Researcher: The target is the molybdopterin synthase sulfur carrier subunit from Desulfobacterales.

Target sequence: MAIVLFAGELRKLVNGRDEVRISAGDIQACINILAKTYPRVKKTVYDKNGELSDSINIYINGDNIRGLNGISSTLRETDEVNIMSGFAAG

Starting nanobody, numbered sequentially along the chain: QVQLVESGGGLVQAEGSLRLSCLVSGDISNYIVMGWYRQAPGKQREFVARIFFDGYTSYADSVRGRFTISKDNSKKTLYLQMGSLQPEDTAVYYCRLVAGGMYWGQGTQVTVSS

The two are predicted to dock like this:
Amino acid sequence: MAIVLFAGELRKLVNGRDEVRISAGDIQACINILAKTYPRVKKTVYDKNGELSDSINIYINGDNIRGLNGISSTLRETDEVNIMSGFAAG
Amino acid sequence: QVQLVESGGGLVQAEGSLRLSCLVSGDISNYIVMGWYRQAPGKQREFVARIFFDGYTSYADSVRGRFTISKDNSKKTLYLQMGSLQPEDTAVYYCRLVAGGMYWGQGTQVTVSS
């Protein structure tokens, strides 16, 4: 299972858990699975158009998914996902 | 380029203590998380401890209460204070950084004799 880590204030979305283990083929599937247990994850990660919110950064092994395929970026069983607010959100 | 250099490993008797250091070179002003991992012979590399940019820490269950991770941002150094060491803590310990990529050190050997 990939390891999903929420940083800072976003840890509240997963009830303060250190990590959540998710088996998913891409980031979109990962978020959908998380949202089944933690419904606020979707509301925070996606904007009103269903796209990745400008205030959220998601990293796979340190690489920002905006430089990959966005929410369609492939996720492997050995990956570490970090989800955090953008730097100062602008 | 970011480089990580571990130090502080060695041979120690059971119930002893060691402090590992990881010196980070390069620009890490945007780091996300730093951590320690270990690999014993014939085993997969396993998580030991991590510290986020905001100071939040987490530990593997096997080391909780015995190990303490800390950082000194001014010295660009990550630490692992290991107490109450046991033979099963014997491993190569690796420093890891997530900051615009994922970076590993080359490791430092810790050997705990009974």

Modeller: Every structure and outcome here is a computed prediction, not a measurement.

Researcher: The first round puts glutamate in place of the binder's Arg96 and phenylalanine in place of Gly101, both in CDR3. What happens?

Modeller: It ranks far worse than the start. Arg96 forms a salt bridge with the target's Glu80, and Gly101 a backbone hydrogen bond with the target's Gly62. The variant has no reliable pose. Charge repulsion or a crowded loop could each be responsible.

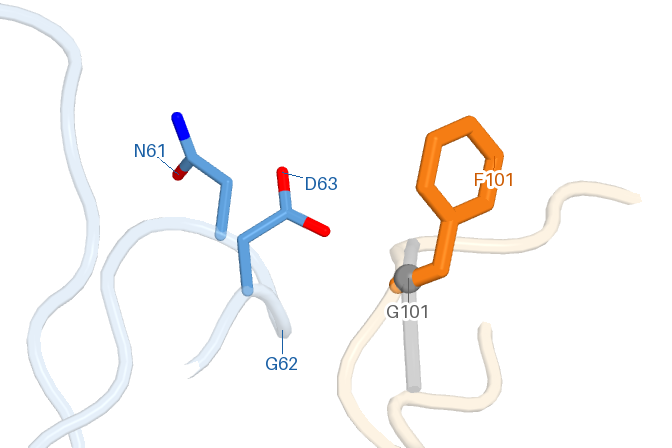
Phenylalanine in place of Gly101, overlaid on the earlier pose near target Asn61, Gly62 and Asp63, with old side chains gray, new ones orange and target residues blue. Only one of the repeated predictions is pictured each time, with dashes for its possible hydrogen bonds; the text counts only contacts that most of the models share.

Researcher: What about just serine in place of Gly101?

Modeller: That ranks worse, and the pose is again uncertain. Even a small side chain is unwelcome, so the loop may need glycine's flexibility to bring its backbone against the target's Gly62.

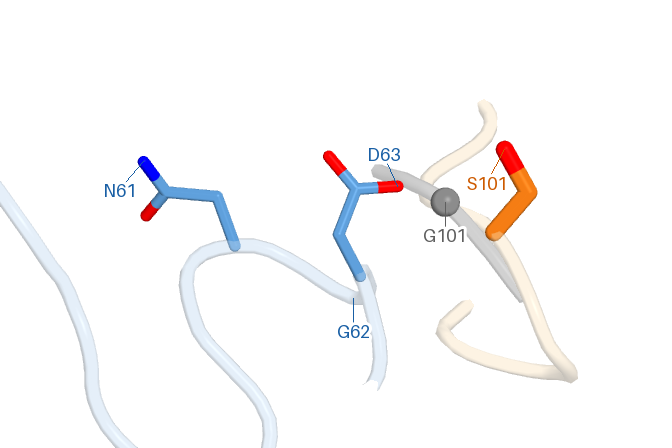
Serine in place of Gly101, beside target Asn61, Gly62 and Asp63.

Researcher: Next come lysine in place of Ile32, glutamine in place of Arg96 and tyrosine in place of Gly101.

Modeller: The variant ranks far worse, with no dependable placement. Ile32, in CDR1, rests against the target's Tyr59, Asn82 and Met84, a largely uncharged patch that probably suits lysine poorly. But the arginine's charge and the glycine go too, so the blame cannot be divided.

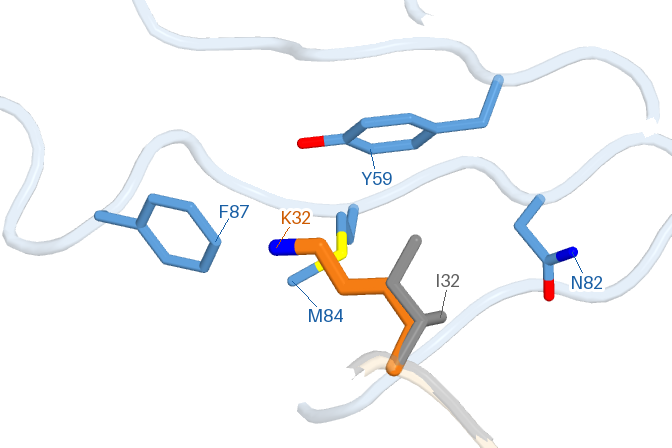
Lysine in place of Ile32, overlaid on the earlier pose near target Tyr59, Asn82, Met84 and Phe87.

Researcher: And glycine in place of Asn30, leucine in place of Ile32 and arginine in place of Tyr56?

Modeller: This one ranks worse, and the binder sits differently. Tyr56, in CDR2, lies against the target's Arg11 and Asp18 and hydrogen-bonds to the latter, whereas arginine pairs with the target's Glu19. Leu32 only grazes the target's Leu5, Phe6 and Arg11, and position 30 has no stable contact either way. The new salt bridge apparently cannot make up for the lost arrangement.

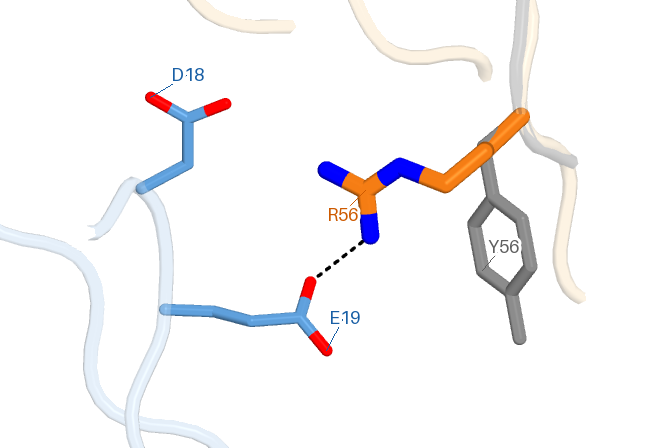
Arginine in place of Tyr56 near target Asp18 and Glu19, with the old binder overlaid on the new pose.

Researcher: How about asparagine in place of Asp54, aspartate in place of Ser58 and phenylalanine in place of Met102?

Modeller: Together they rank far worse, leaving the pose unresolved. On the target, Asp54 bonds to the Gly8 backbone and pairs with Arg11, Ser58 touches Asp18, and Met102 meets Asn61 through packing and a backbone hydrogen bond. Asparagine cannot keep the salt bridge, and Asp58 would put acid beside acid. Either might hurt, as might the larger ring.

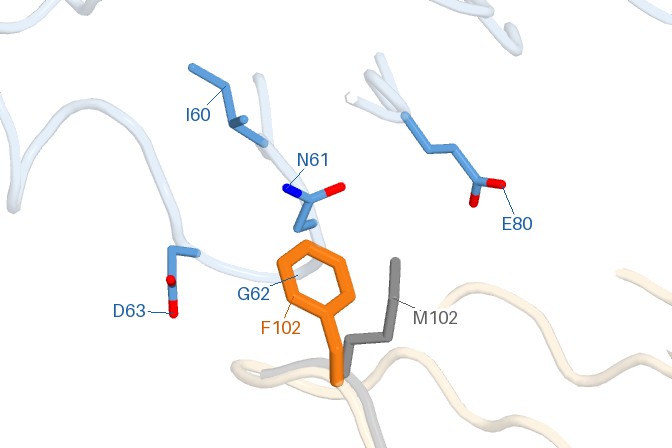
Phenylalanine in place of Met102, overlaid on the earlier pose near target Ile60 to Asp63 and Glu80.

Researcher: Now isoleucine in place of Asn30, leucine in place of Phe52 and leucine in place of Met102.

Modeller: The combination ranks better and becomes the current lead. Ile30 gains a hydrophobic contact with the target's Phe87. Position 52 shifts from the target's Leu5 to Ala7, while Leu102 stays against the target's Asn61 without the backbone bond. Nonpolar fit may improve, but no single replacement can take the credit.

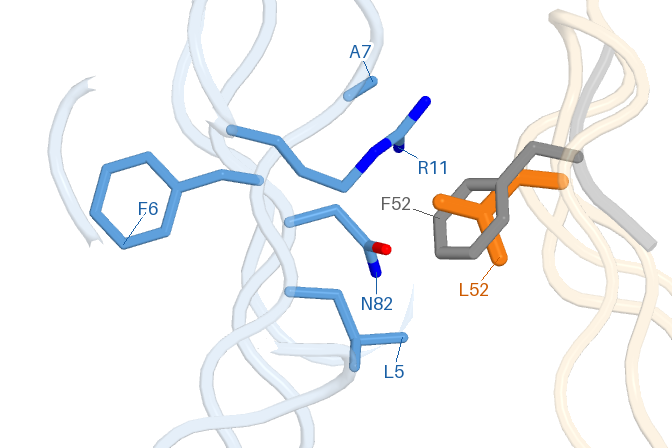
Leucine in place of Phe52, among target Leu5, Phe6, Ala7, Arg11 and Asn82.

Researcher: From there, what do glutamine in place of Arg50, leucine in place of Phe53 and asparagine in place of Gly101 do?

Modeller: They rank far worse, and no trustworthy pose emerges. In CDR2, Arg50 lies along the target's Leu5 and pairs with Glu19, while Phe53 covers the target's Met84. Losing the charge or the ring could matter. So could losing Gly101, although in the current lead it only brushes the target.

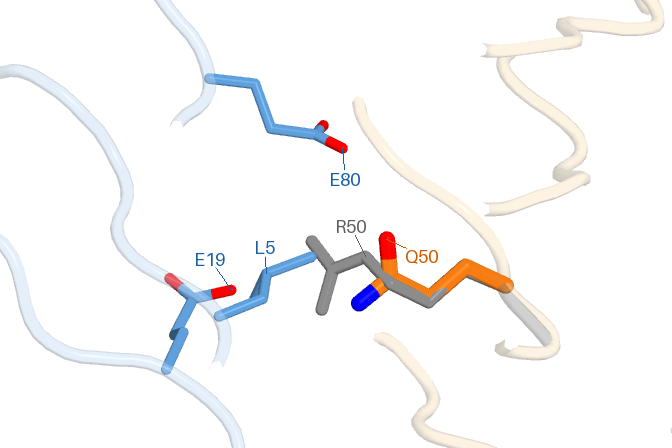
Glutamine in place of Arg50, overlaid on the earlier pose near target Leu5, Glu19 and Glu80.

Researcher: Then asparagine in place of Ile30, serine in place of Phe53 and methionine in place of Leu102?

Modeller: Against the current lead, that ranks far worse. Ser53 hardly reaches the target's Met84, Met102 only skims the target's Asn61, and Asn30 lets go of the target's Phe87. The binder's Ser58 also loses its contact. Two replacements restore starting residues, which makes the missing ring a suspect, though it is not isolated.

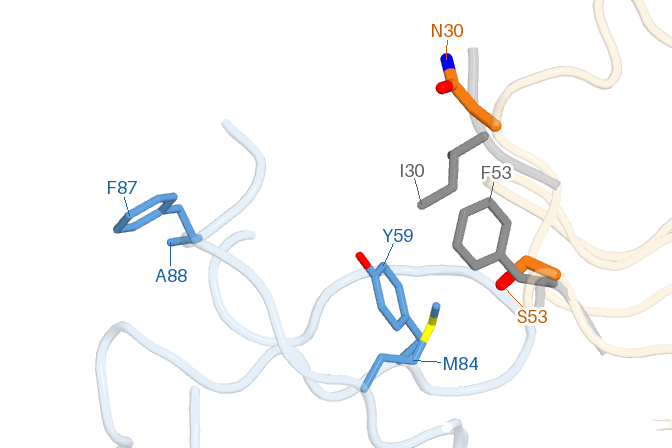
Serine in place of Phe53 and asparagine in place of Ile30, near target Tyr59, Met84, Phe87 and Ala88.

Researcher: What about arginine in place of Phe53 with serine in place of Gly101?

Modeller: The pair ranks far worse and cannot be placed with confidence. Arginine brings a charge to the target's greasy Met84, plausibly a poor substitute for a ring. However, Ser101 already hurts on its own in the starting design.

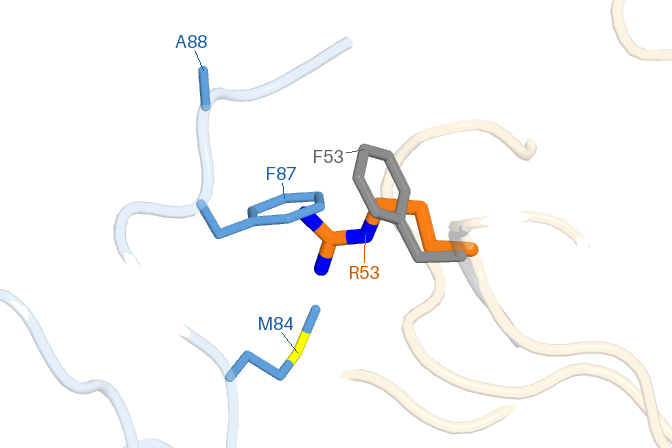
Arginine in place of Phe53, overlaid on the earlier pose near target Met84, Phe87 and Ala88.

Researcher: And lysine in place of Tyr31 with isoleucine in place of Asp54?

Modeller: This ranks far worse, with no settled pose. Tyr31 has no consistent contact to lose. Isoleucine's side chain can supply neither of Asp54's bonds to the target's Gly8 and Arg11, so I suspect that replacement more.

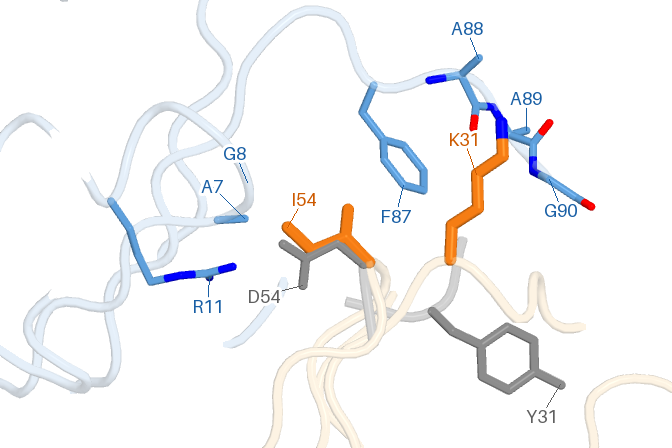
Isoleucine in place of Asp54 and lysine in place of Tyr31, overlaid on the earlier pose near target Ala7, Gly8, Arg11 and Phe87 to Gly90.

Researcher: The next round has phenylalanine in place of Leu52 and lysine in place of Tyr56.

Modeller: It ranks far worse. Phe52 meets the target's Leu5 and Asp18 instead of Ala7. Lys56 still touches the target's Arg11 and trades tyrosine's hydrogen bond to Asp18 for a salt bridge. Meanwhile the binder's Ser58 loses its contact, and its Gly100 loses a backbone bond to the target's Gly62. The disturbance seems to spread into CDR3.

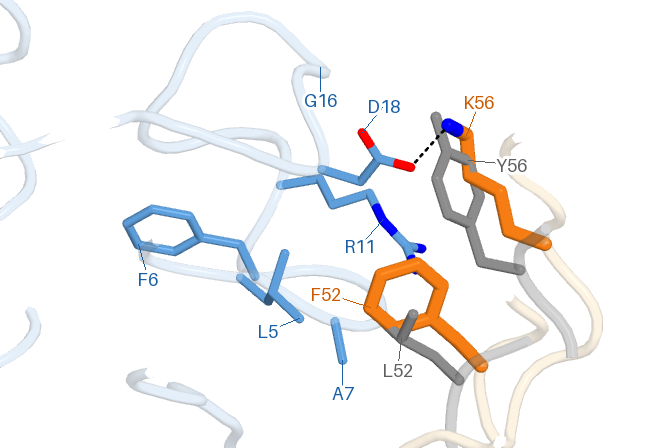
Lysine in place of Tyr56 and phenylalanine in place of Leu52, near target Leu5, Phe6, Ala7, Arg11, Gly16 and Asp18.

Researcher: What does threonine in place of Val98 do alone?

Modeller: It ranks better, giving a new current lead. Valine, in CDR3, only brushes the target's Asn61, Gly62, Glu80 and Asn82. Threonine nestles against Asn61 and Glu80 and hydrogen-bonds to Glu80, while the binder's Gly101 gains a backbone bond to Asn61. A hydroxyl on a similarly shaped side chain probably suits this polar spot.

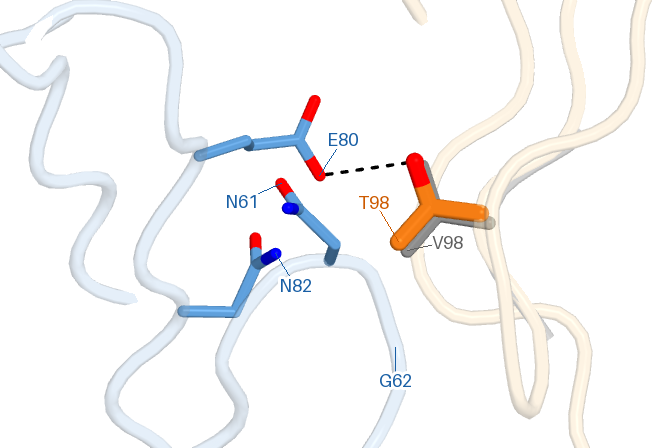
Threonine in place of Val98, near target Asn61, Gly62, Glu80 and Asn82.

Researcher: Now asparagine in place of Ile30 and leucine in place of Ile32.

Modeller: This ranks better, and both carry forward in the current lead. Ile30, by now against the target's Ala88 and Ala89, gives way to a residue with no lasting contact. Leu32 keeps the target's Tyr59 and Asn82 and exchanges Gly62 for Met84, perhaps a better hydrophobic fit. Each replacement also appears in an earlier variant that ranks lower, so the accompanying changes evidently matter.

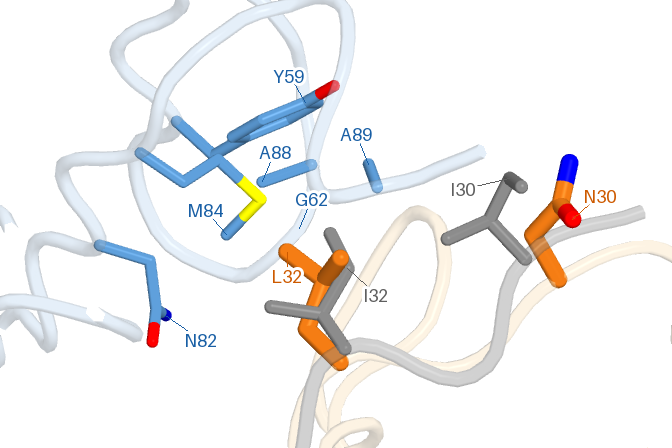
Leucine in place of Ile32 and asparagine in place of Ile30, near target Tyr59, Gly62, Asn82, Met84, Ala88 and Ala89.

Researcher: How do tyrosine in place of Leu32, methionine in place of Leu52 and aspartate in place of Gly100 fare?

Modeller: They rank far worse, without a credible pose. Tyrosine may be too large for Leu32's patch, and methionine may fit the target's Ala7 less well. Aspartate could also distort the backbone that bonds to the target's Gly62.

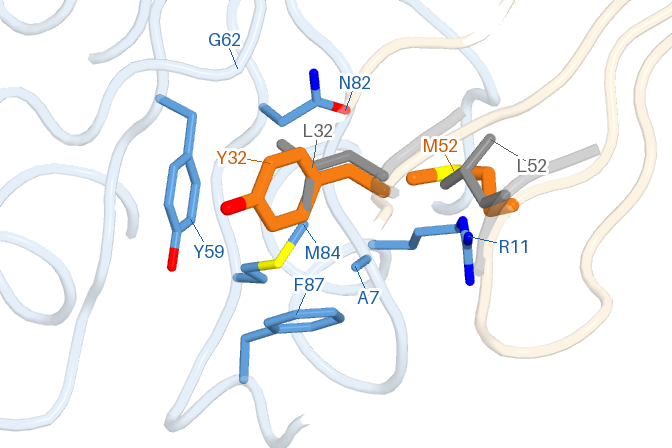
Tyrosine in place of Leu32 and methionine in place of Leu52, near target Ala7, Arg11, Tyr59, Gly62, Asn82, Met84 and Phe87.

Researcher: And aspartate in place of Arg50, alanine in place of Tyr56 and phenylalanine in place of Thr98?

Modeller: That set ranks far worse, its placement uncertain. It removes the side chains bonding to the target's Glu19, Asp18 and Glu80, and Asp50 would probably repel Glu19. Any of these could be costly.

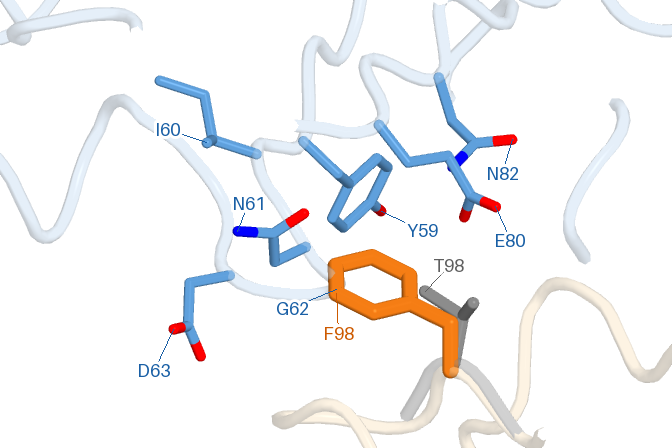
Phenylalanine in place of Thr98, overlaid on the earlier pose near target Tyr59 to Asp63, Glu80 and Asn82.

Researcher: What about only aspartate in place of Tyr56?

Modeller: Even alone it ranks far worse, with no reliable pose. Aspartate may repel the target's Asp18, but variants carrying arginine, lysine or alanine here also rank lower. The likelier common need is tyrosine's ring against the target's Arg11 and Asp18, together with its hydrogen bond.

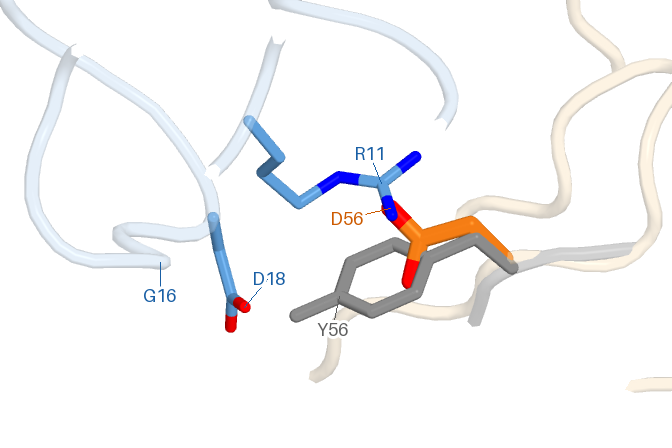
Aspartate in place of Tyr56, overlaid on the earlier pose near target Arg11, Gly16 and Asp18.

Researcher: Which design is best overall?

Modeller: The one with Leu32, Leu52, Thr98 and Leu102. It ranks far better than the start, and its predicted interface is confident.

Final sequence: QVQLVESGGGLVQAEGSLRLSCLVSGDISNYLVMGWYRQAPGKQREFVARILFDGYTSYADSVRGRFTISKDNSKKTLYLQMGSLQPEDTAVYYCRLTAGGLYWGQGTQVTVSS

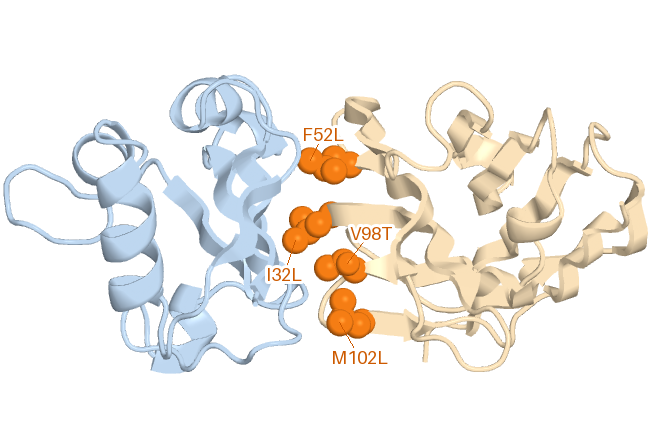
The final complex, with the target pale blue, the binder pale orange and side chains that differ from the start as orange spheres.

Researcher: So what does this target want from a binder?

Modeller: The predictions favor matched polar contacts: binder Arg50 with target Glu19, Asp54 with Gly8 and Arg11, Tyr56 with Arg11 and Asp18, and both Arg96 and Thr98 with Glu80. They also favor nonpolar cover: binder Leu32 and Phe53 on target Met84, Leu52 on Ala7, and Leu102 on Asn61. The binder's Gly100 and Gly101 supply backbone bonds to the target's Gly62 and Asn61.

Single replacements support Tyr56, Thr98 and Gly101 directly, while the rest is inferred from combinations. The predictions argue against adding side chains to those glycines, removing the rings at 53 and 56, neutralizing or reversing the paired charges, and putting charge on the Met84 patch.